# Side-chain swaps in a minibinder for VapC

The starting design is a 65-residue helical minibinder that lays its second helix across a largely hydrophobic face of the bacterial ribonuclease VapC. Predictions supply every structure and outcome here, and nothing has been measured.

Target: MIVLATNVISEMMRSEPHPAVLAWVAAQPRTTLYTTSINRAEILYGVAALPPGRRRDSFHTVVTAIFSEDFAGRVLPFGDAAAEHYARIVTTRRAAGTPIEGFDALIAATTVAEGFRIATRDVGGFAGCGLEVIDPWHAPAA

Starting binder: NKYKELFKKNFIYARFFAYAYIASDGKSPEVKKMKKAFLEVYEEYKDKDSEKFKSLKIAYEIITQ

Folding the sequences together gives this model.
């Protein structure tokens, strides 16, 4: 089970997705791919920030369907089980001199609580969180 | 064609493609390749009552506006 971070989801939405990312995502069974409500919020924010109009409405329709249908049952909420992991992650990263961003800490804690791996371009952003971090831009296709 | 196999194997990518189509206004060379592959897959499934068809139908409506 693998949580797709925002930059992986966004890459799949580009007009020219990086070939390594496309190949890696395509190799994963659909039912093993997860994301979090924090990642969903980041994507939804990006659409909401666009100028009002038909184009923004079309983006919103597509993004809504991606999370409600394509990720149905696989959008992990930040819950009570993740709270202890959040505190440990933030304090561990501060002690190491590499503080973690607040949303990333919520994503990391949520992922650790499920025992899942994370896929992201920002390997350093999730380092030392007790997670196996996959970089689809540099991962082997196999 | 890598996009054709992608759409057939896992219809989740139909909606990712629809997003990319909107973002590029259908003009990117890569999005044009995706569109060709998507339409071939859509034609194969359009008369079927399945979950795969629902995912394809939303994307089809967007790219053929």
């Amino acid at each position: 089970m693998i949580v797709l971070a925002t930059n992986v989801i966004s890459e799949m939405m580009r007009s020219e997705p990086h070939p390594a990312v496309l190949a890696w995502v395509a190799a994963q069974p659909r039912t093993t791919l997860y994301t979090t409500s924090i990642n969903r919020a980041e994507i939804l924010y990006g659409v909401a920030a666009l100028p009002p109009g038909r184009r923004r409405d079309s983006f919103h329709t597509v993004v809504t369907a991606i999370f409600s249908e394509d990720f149905a049952g696989r959008v992990l909420p930040f819950g009570d089980a993740a709270a202890e992991h959040y505190a440990r992650i933030v304090t561990t990263r501060r002690a190491a001199g590499t503080p973690i961003e607040g949303f990333d800490a919520l994503i990391a804690a949520t992922t650790v609580a499920e025992g899942f791996r994370i896929a992201t371009r920002d390997v350093g952003g999730f380092a030392g969180c007790g997670l196996e971090v996959i970089d689809p831009w540099h991962a082997p296709a196999a | 064609n890598k996009y054709k196999e992608l759409f057939k194997k896992n219809f989740i990518y139909a909606r990712f493609f629809a997003y990319a189509y909107i973002a590029s206004d259908g003009k990117s060379p890569e999005v044009k390749k995706m569109k060709k592959a998507f339409l071939e897959v859509y034609e194969e499934y359009k008369d079927k009552d399945s979950e795969k068809f629902k995912s394809l139908k939303i994307a089809y409506e967007i790219i053929t506006q």

The binder's F16 and Y19 sit centrally, meeting at the target's M13. Binder Y13 covers target M12, V25 and A26, while binder R15 forms salt bridges with target E69 and D70. Binder helices 1 and 3 touch the margins. Each variant is built on the working design, meaning the best so far, and compared with it.

1. The K9→Q variant is predicted to engage the target about as strongly as the starting design. Lysine, on binder helix 1, only grazes target A26, and glutamine finds no lasting partner. The positive charge seems dispensable here, but the swap is not kept.

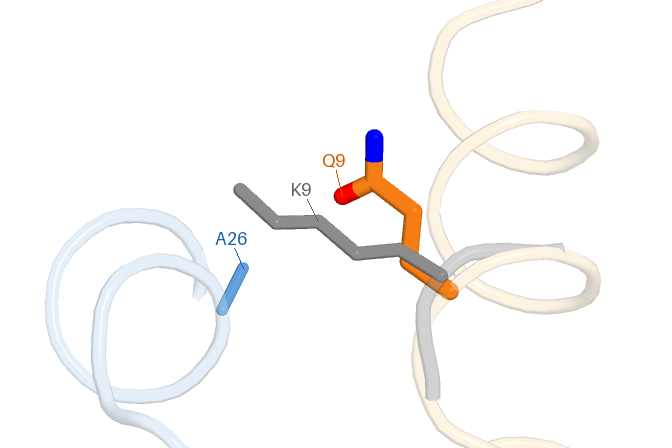
K9→Q near target A26, with the old side chain in gray, the new one in orange and target residues in blue. Each close-up shows one of several predicted models, with close polar atoms joined by dashes; the discussion ignores those that don't recur across predictions.

2. In this model, S24→L + I62→Y appears to leave the binder far worse at binding. Originally, S24 on helix 2 brushes target S15, and I62 on helix 4 brushes target V62. The variant cannot be placed reliably. Both replacements are bulkier, so crowding is plausible, though either could be responsible.

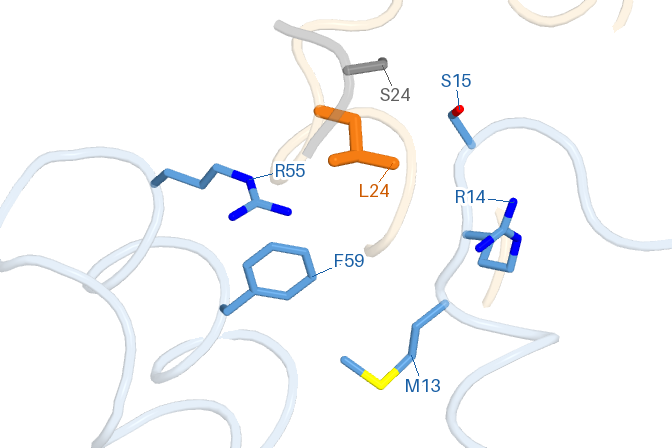
S24→L with target M13, R14, S15, R55 and F59.

3. Introducing F16→I lowers the binder's predicted affinity. Phenylalanine nestles among target I9, M12, M13 and I66, whereas the variant has no dependable docked structure. Isoleucine is hydrophobic too, but shorter and branched near the backbone, so it probably cannot fill the space as a flat ring does.

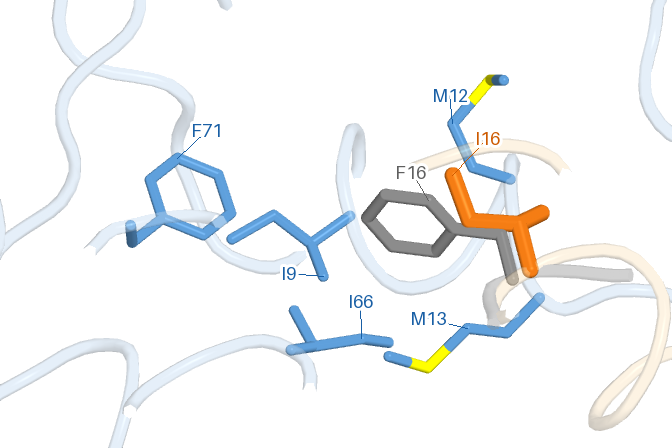
F16→I among target I9, M12, M13, I66 and F71.

4. With Y19→Q, the binder is expected to bind less readily. Tyrosine lies against target M13, F59, V62 and V63, all nonpolar. The glutamine variant's position is uncertain, but a flexible polar amide is likely a poor substitute for a broad ring on this patch.

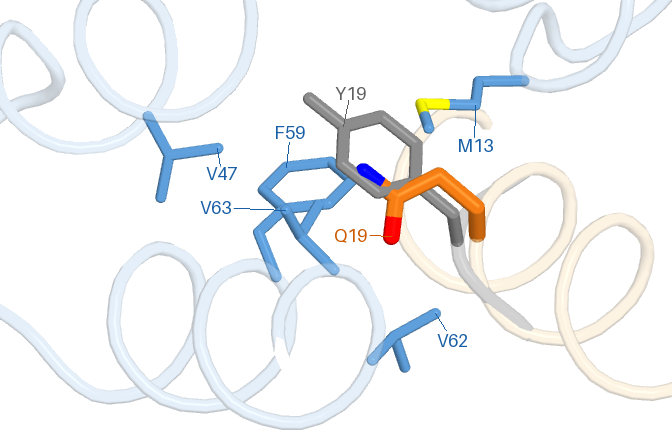
Y19→Q with target M13, V47, F59, V62 and V63.

5. Variant Y3→M + Y19→N behaves as a weaker binder in the prediction, again without a trustworthy placement. Binder Y3, on helix 1, only skims target L22, so losing the well-packed Y19 ring is the likelier cause. That fits the glutamine result, although this pair cannot separate the effects.

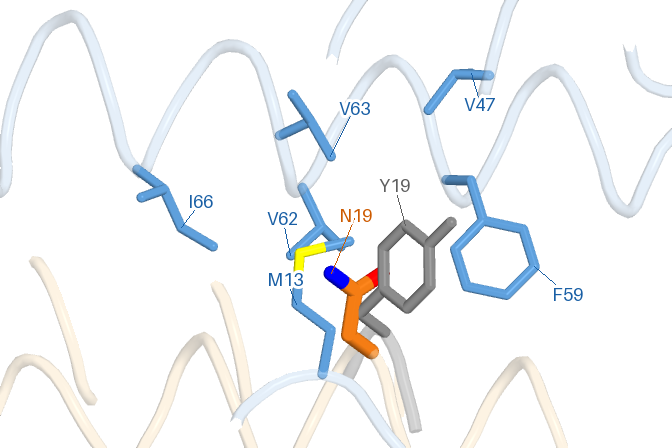
Y19→N with target M13, V47, F59, V62, V63 and I66.

6. With Y13→F, the modelled complex seems more tightly bound. The ring keeps target V25 and A26 and now meets L22 in place of M12. Dropping the hydroxyl plausibly suits these hydrophobic neighbors, since burying a polar group without a partner is costly. F13 enters the working design.

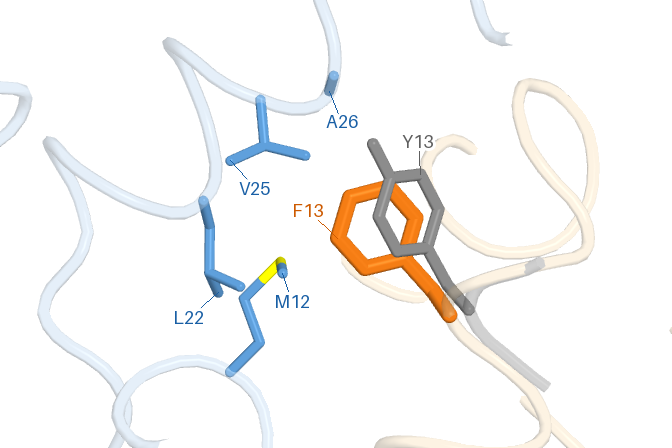
Y13→F beside target M12, L22, V25 and A26.

7. The K9→Q variant, now carrying F13, is predicted to engage the target about as strongly as the working design. Lysine's faint touch on target A26 and A27 disappears, while binder F13 picks up target M12. Position 9 again seems to contribute little, and lysine stays.

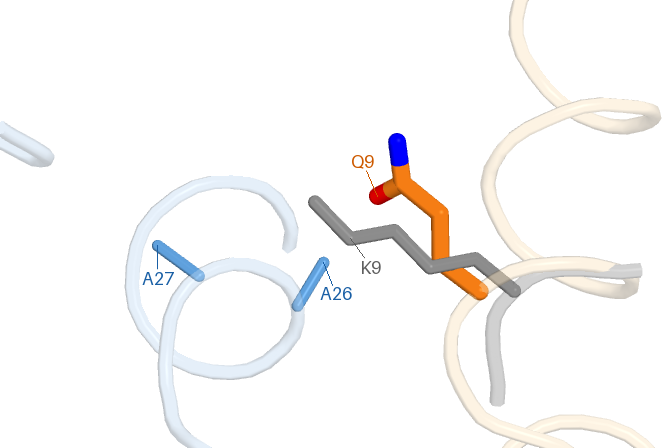
K9→Q near target A26 and A27.

8. In this model, R15→K + E30→I appears to leave binding essentially unchanged. Lysine retains arginine's salt bridges to target E69 and D70, along with its packing on A65 and I66. On binder helix 3, isoleucine rests against target E16 as glutamate did. The pair is set aside.

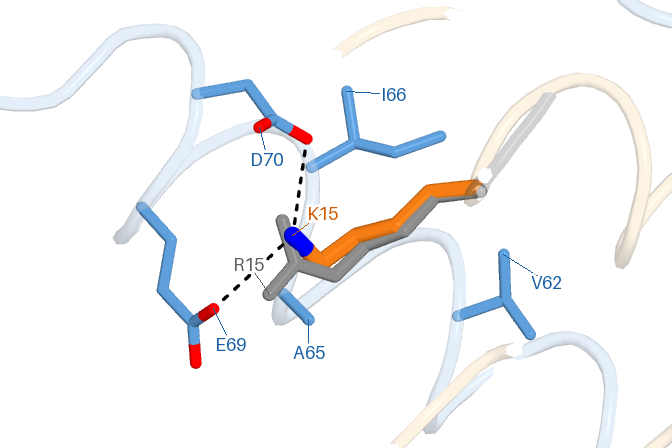
R15→K with target V62, A65, I66, E69 and D70.

9. Introducing Y3→L + D25→A sharply lowers predicted affinity. Leucine gives up tyrosine's slight contact with target L22, and binder loop position 25 has no stable partner either way. Binder F13 even gains target M12. These contacts do not explain so large a drop, and neither swap is kept.

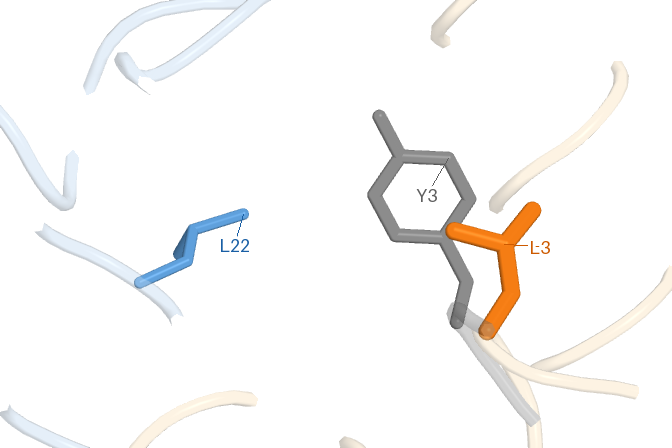
Y3→L near target L22.

10. With E30→I alone, the binder is expected to bind far less readily. Both side chains lie against target E16, and removing a negative charge beside another might have seemed helpful. The contacts offer no explanation, but the neutral result alongside R15→K suggests that context matters.

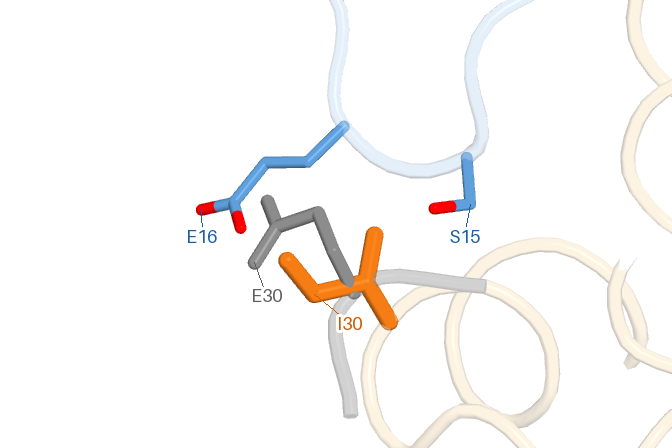
E30→I beside target S15 and E16.

11. Variant Y19→F + A20→I behaves as a poorer binder in the prediction. Phenylalanine keeps all of tyrosine's partners. Alanine only skimmed target M13, R14 and S15, whereas isoleucine presses on R14, S15 and P17. Despite gains elsewhere, binder E30 and V31 lose target E16 and S15. The added bulk may push helix 3 away, though the missing hydroxyl could also matter.

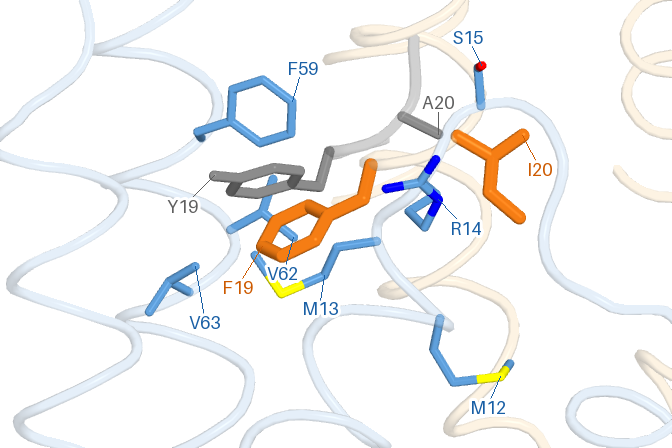
Y19→F + A20→I with target M12, M13, R14, S15, F59, V62 and V63.

12. With R15→K + A20→G, the modelled complex seems more tightly bound. Lysine preserves both salt bridges, glycine forms a backbone-to-backbone hydrogen bond with target M13, and binder F13 gains target M12. Having no side chain may let position 20 approach more closely, although neither swap is tested alone. Both join the working design.

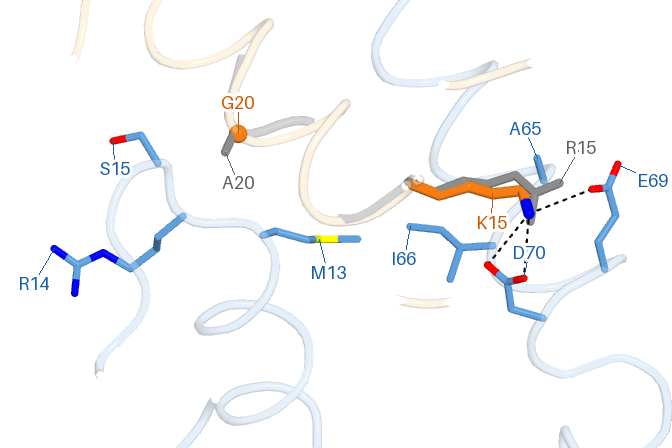
R15→K + A20→G with target M13, R14, S15, A65, I66, E69 and D70.

13. The E30→I variant, now built on K15 and G20, is predicted to engage the target more strongly than the working design. Position 30 still touches target E16. Elsewhere, binder I12 gains packing on target I66 and a backbone hydrogen bond to D70, and binder D25 forms a salt bridge with target R55. Since this swap fared so badly earlier, the benefit may reflect how this particular binder settles as a whole. I30 is carried forward.

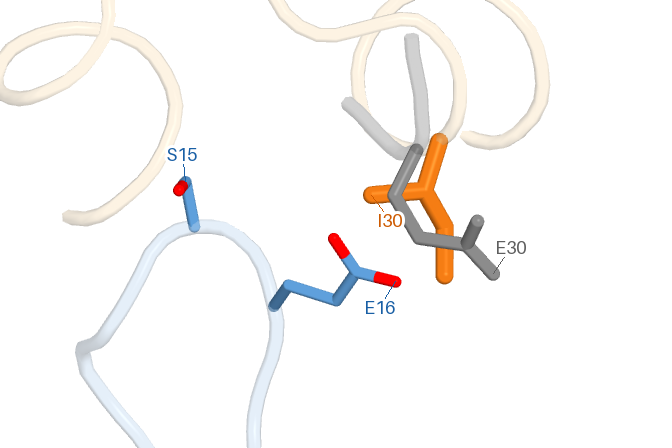
E30→I with target S15 and E16.

14. In this model, K9→H appears to leave the binder worse at binding. Lysine by now hydrogen-bonds to the backbone of target A26, and histidine does too. However, the distant salt bridge between binder D25 and target R55 is lost, perhaps because the stiffer ring shifts the binder. Lysine stays.

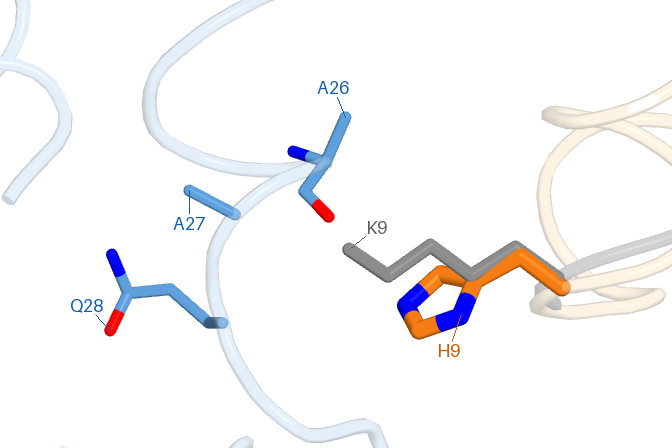
K9→H near target A26, A27 and Q28.

15. Introducing F16→L + Q65→F greatly lowers predicted affinity. Leucine holds target M12 and M13 but loses I66. At the binder's tail, phenylalanine leans on target R54, where glutamine had brushed S58. The bridge from binder D25 to target R55 also goes. An underfilled site at position 16 would echo the isoleucine result, but the tail swap may share the blame.

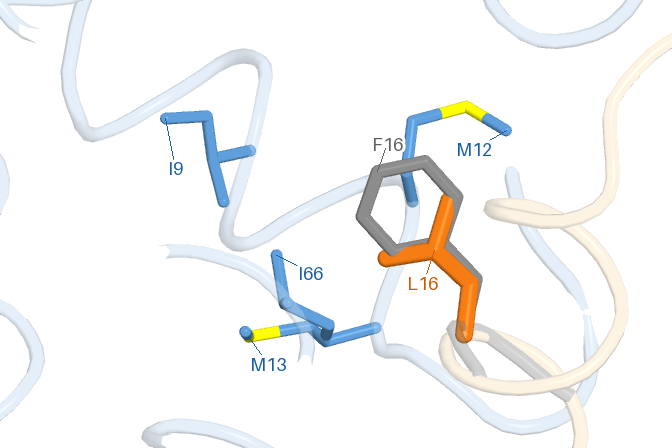
F16→L among target I9, M12, M13 and I66.

16. With F16→Y, the binder is expected to bind far less readily. The ring still touches target M12, M13 and I66. Binder I12 trades target I66 for R30 and binder K15 adds packing on target E69, while binder K9 and N10 lose their holds on target A26 and R30. The hydrophobic site probably cannot accommodate a hydroxyl without disturbing its surroundings. F16 remains.

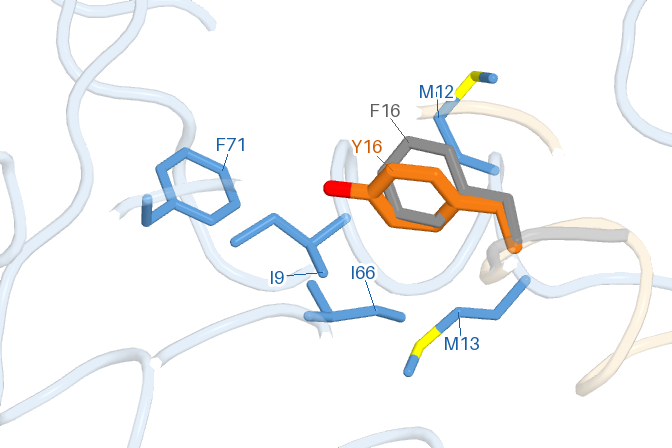
F16→Y among target I9, M12, M13, I66 and F71.

The best design overall is variant 13, which carries Y13→F + R15→K + A20→G + E30→I. It has a confidently modelled interface and is predicted to bind far better than the starting design.

Final binder: NKYKELFKKNFIFAKFFAYGYIASDGKSPIVKKMKKAFLEVYEEYKDKDSEKFKSLKIAYEIITQ

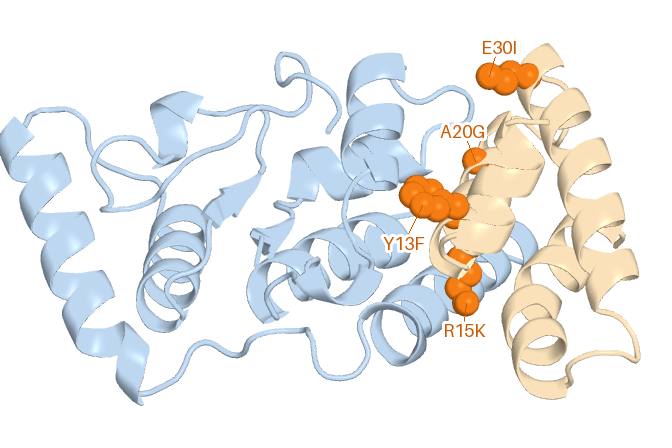
The final complex, with the target in pale blue, the binder in pale orange and side chains that differ from the start as orange spheres.

For this target, the predictions favor a helix with an aromatic center: phenylalanine at binder position 13 against target L22, V25 and A26, phenylalanine at 16 against M12, M13 and I66, and tyrosine at 19 against M13, F59, V62 and V63. Binder I12 and I22 extend that hydrophobic surface, and the backbone at binder positions 22 and 23 hydrogen-bonds to target R55.

Around this center, the favored design has a positive side chain at 15 facing target E69 and D70, aspartate at 25 facing R55, and glycine at 20 close to the backbone of M13. Isoleucine at 30 helps only in the design that already has K15 and G20.

The predictions discourage a hydroxyl on the ring at 13 or 16, aliphatic replacements at 16, polar amides at 19 and histidine at 9. Extra bulk at 20 or 24 also looks risky, though that evidence comes only from paired swaps.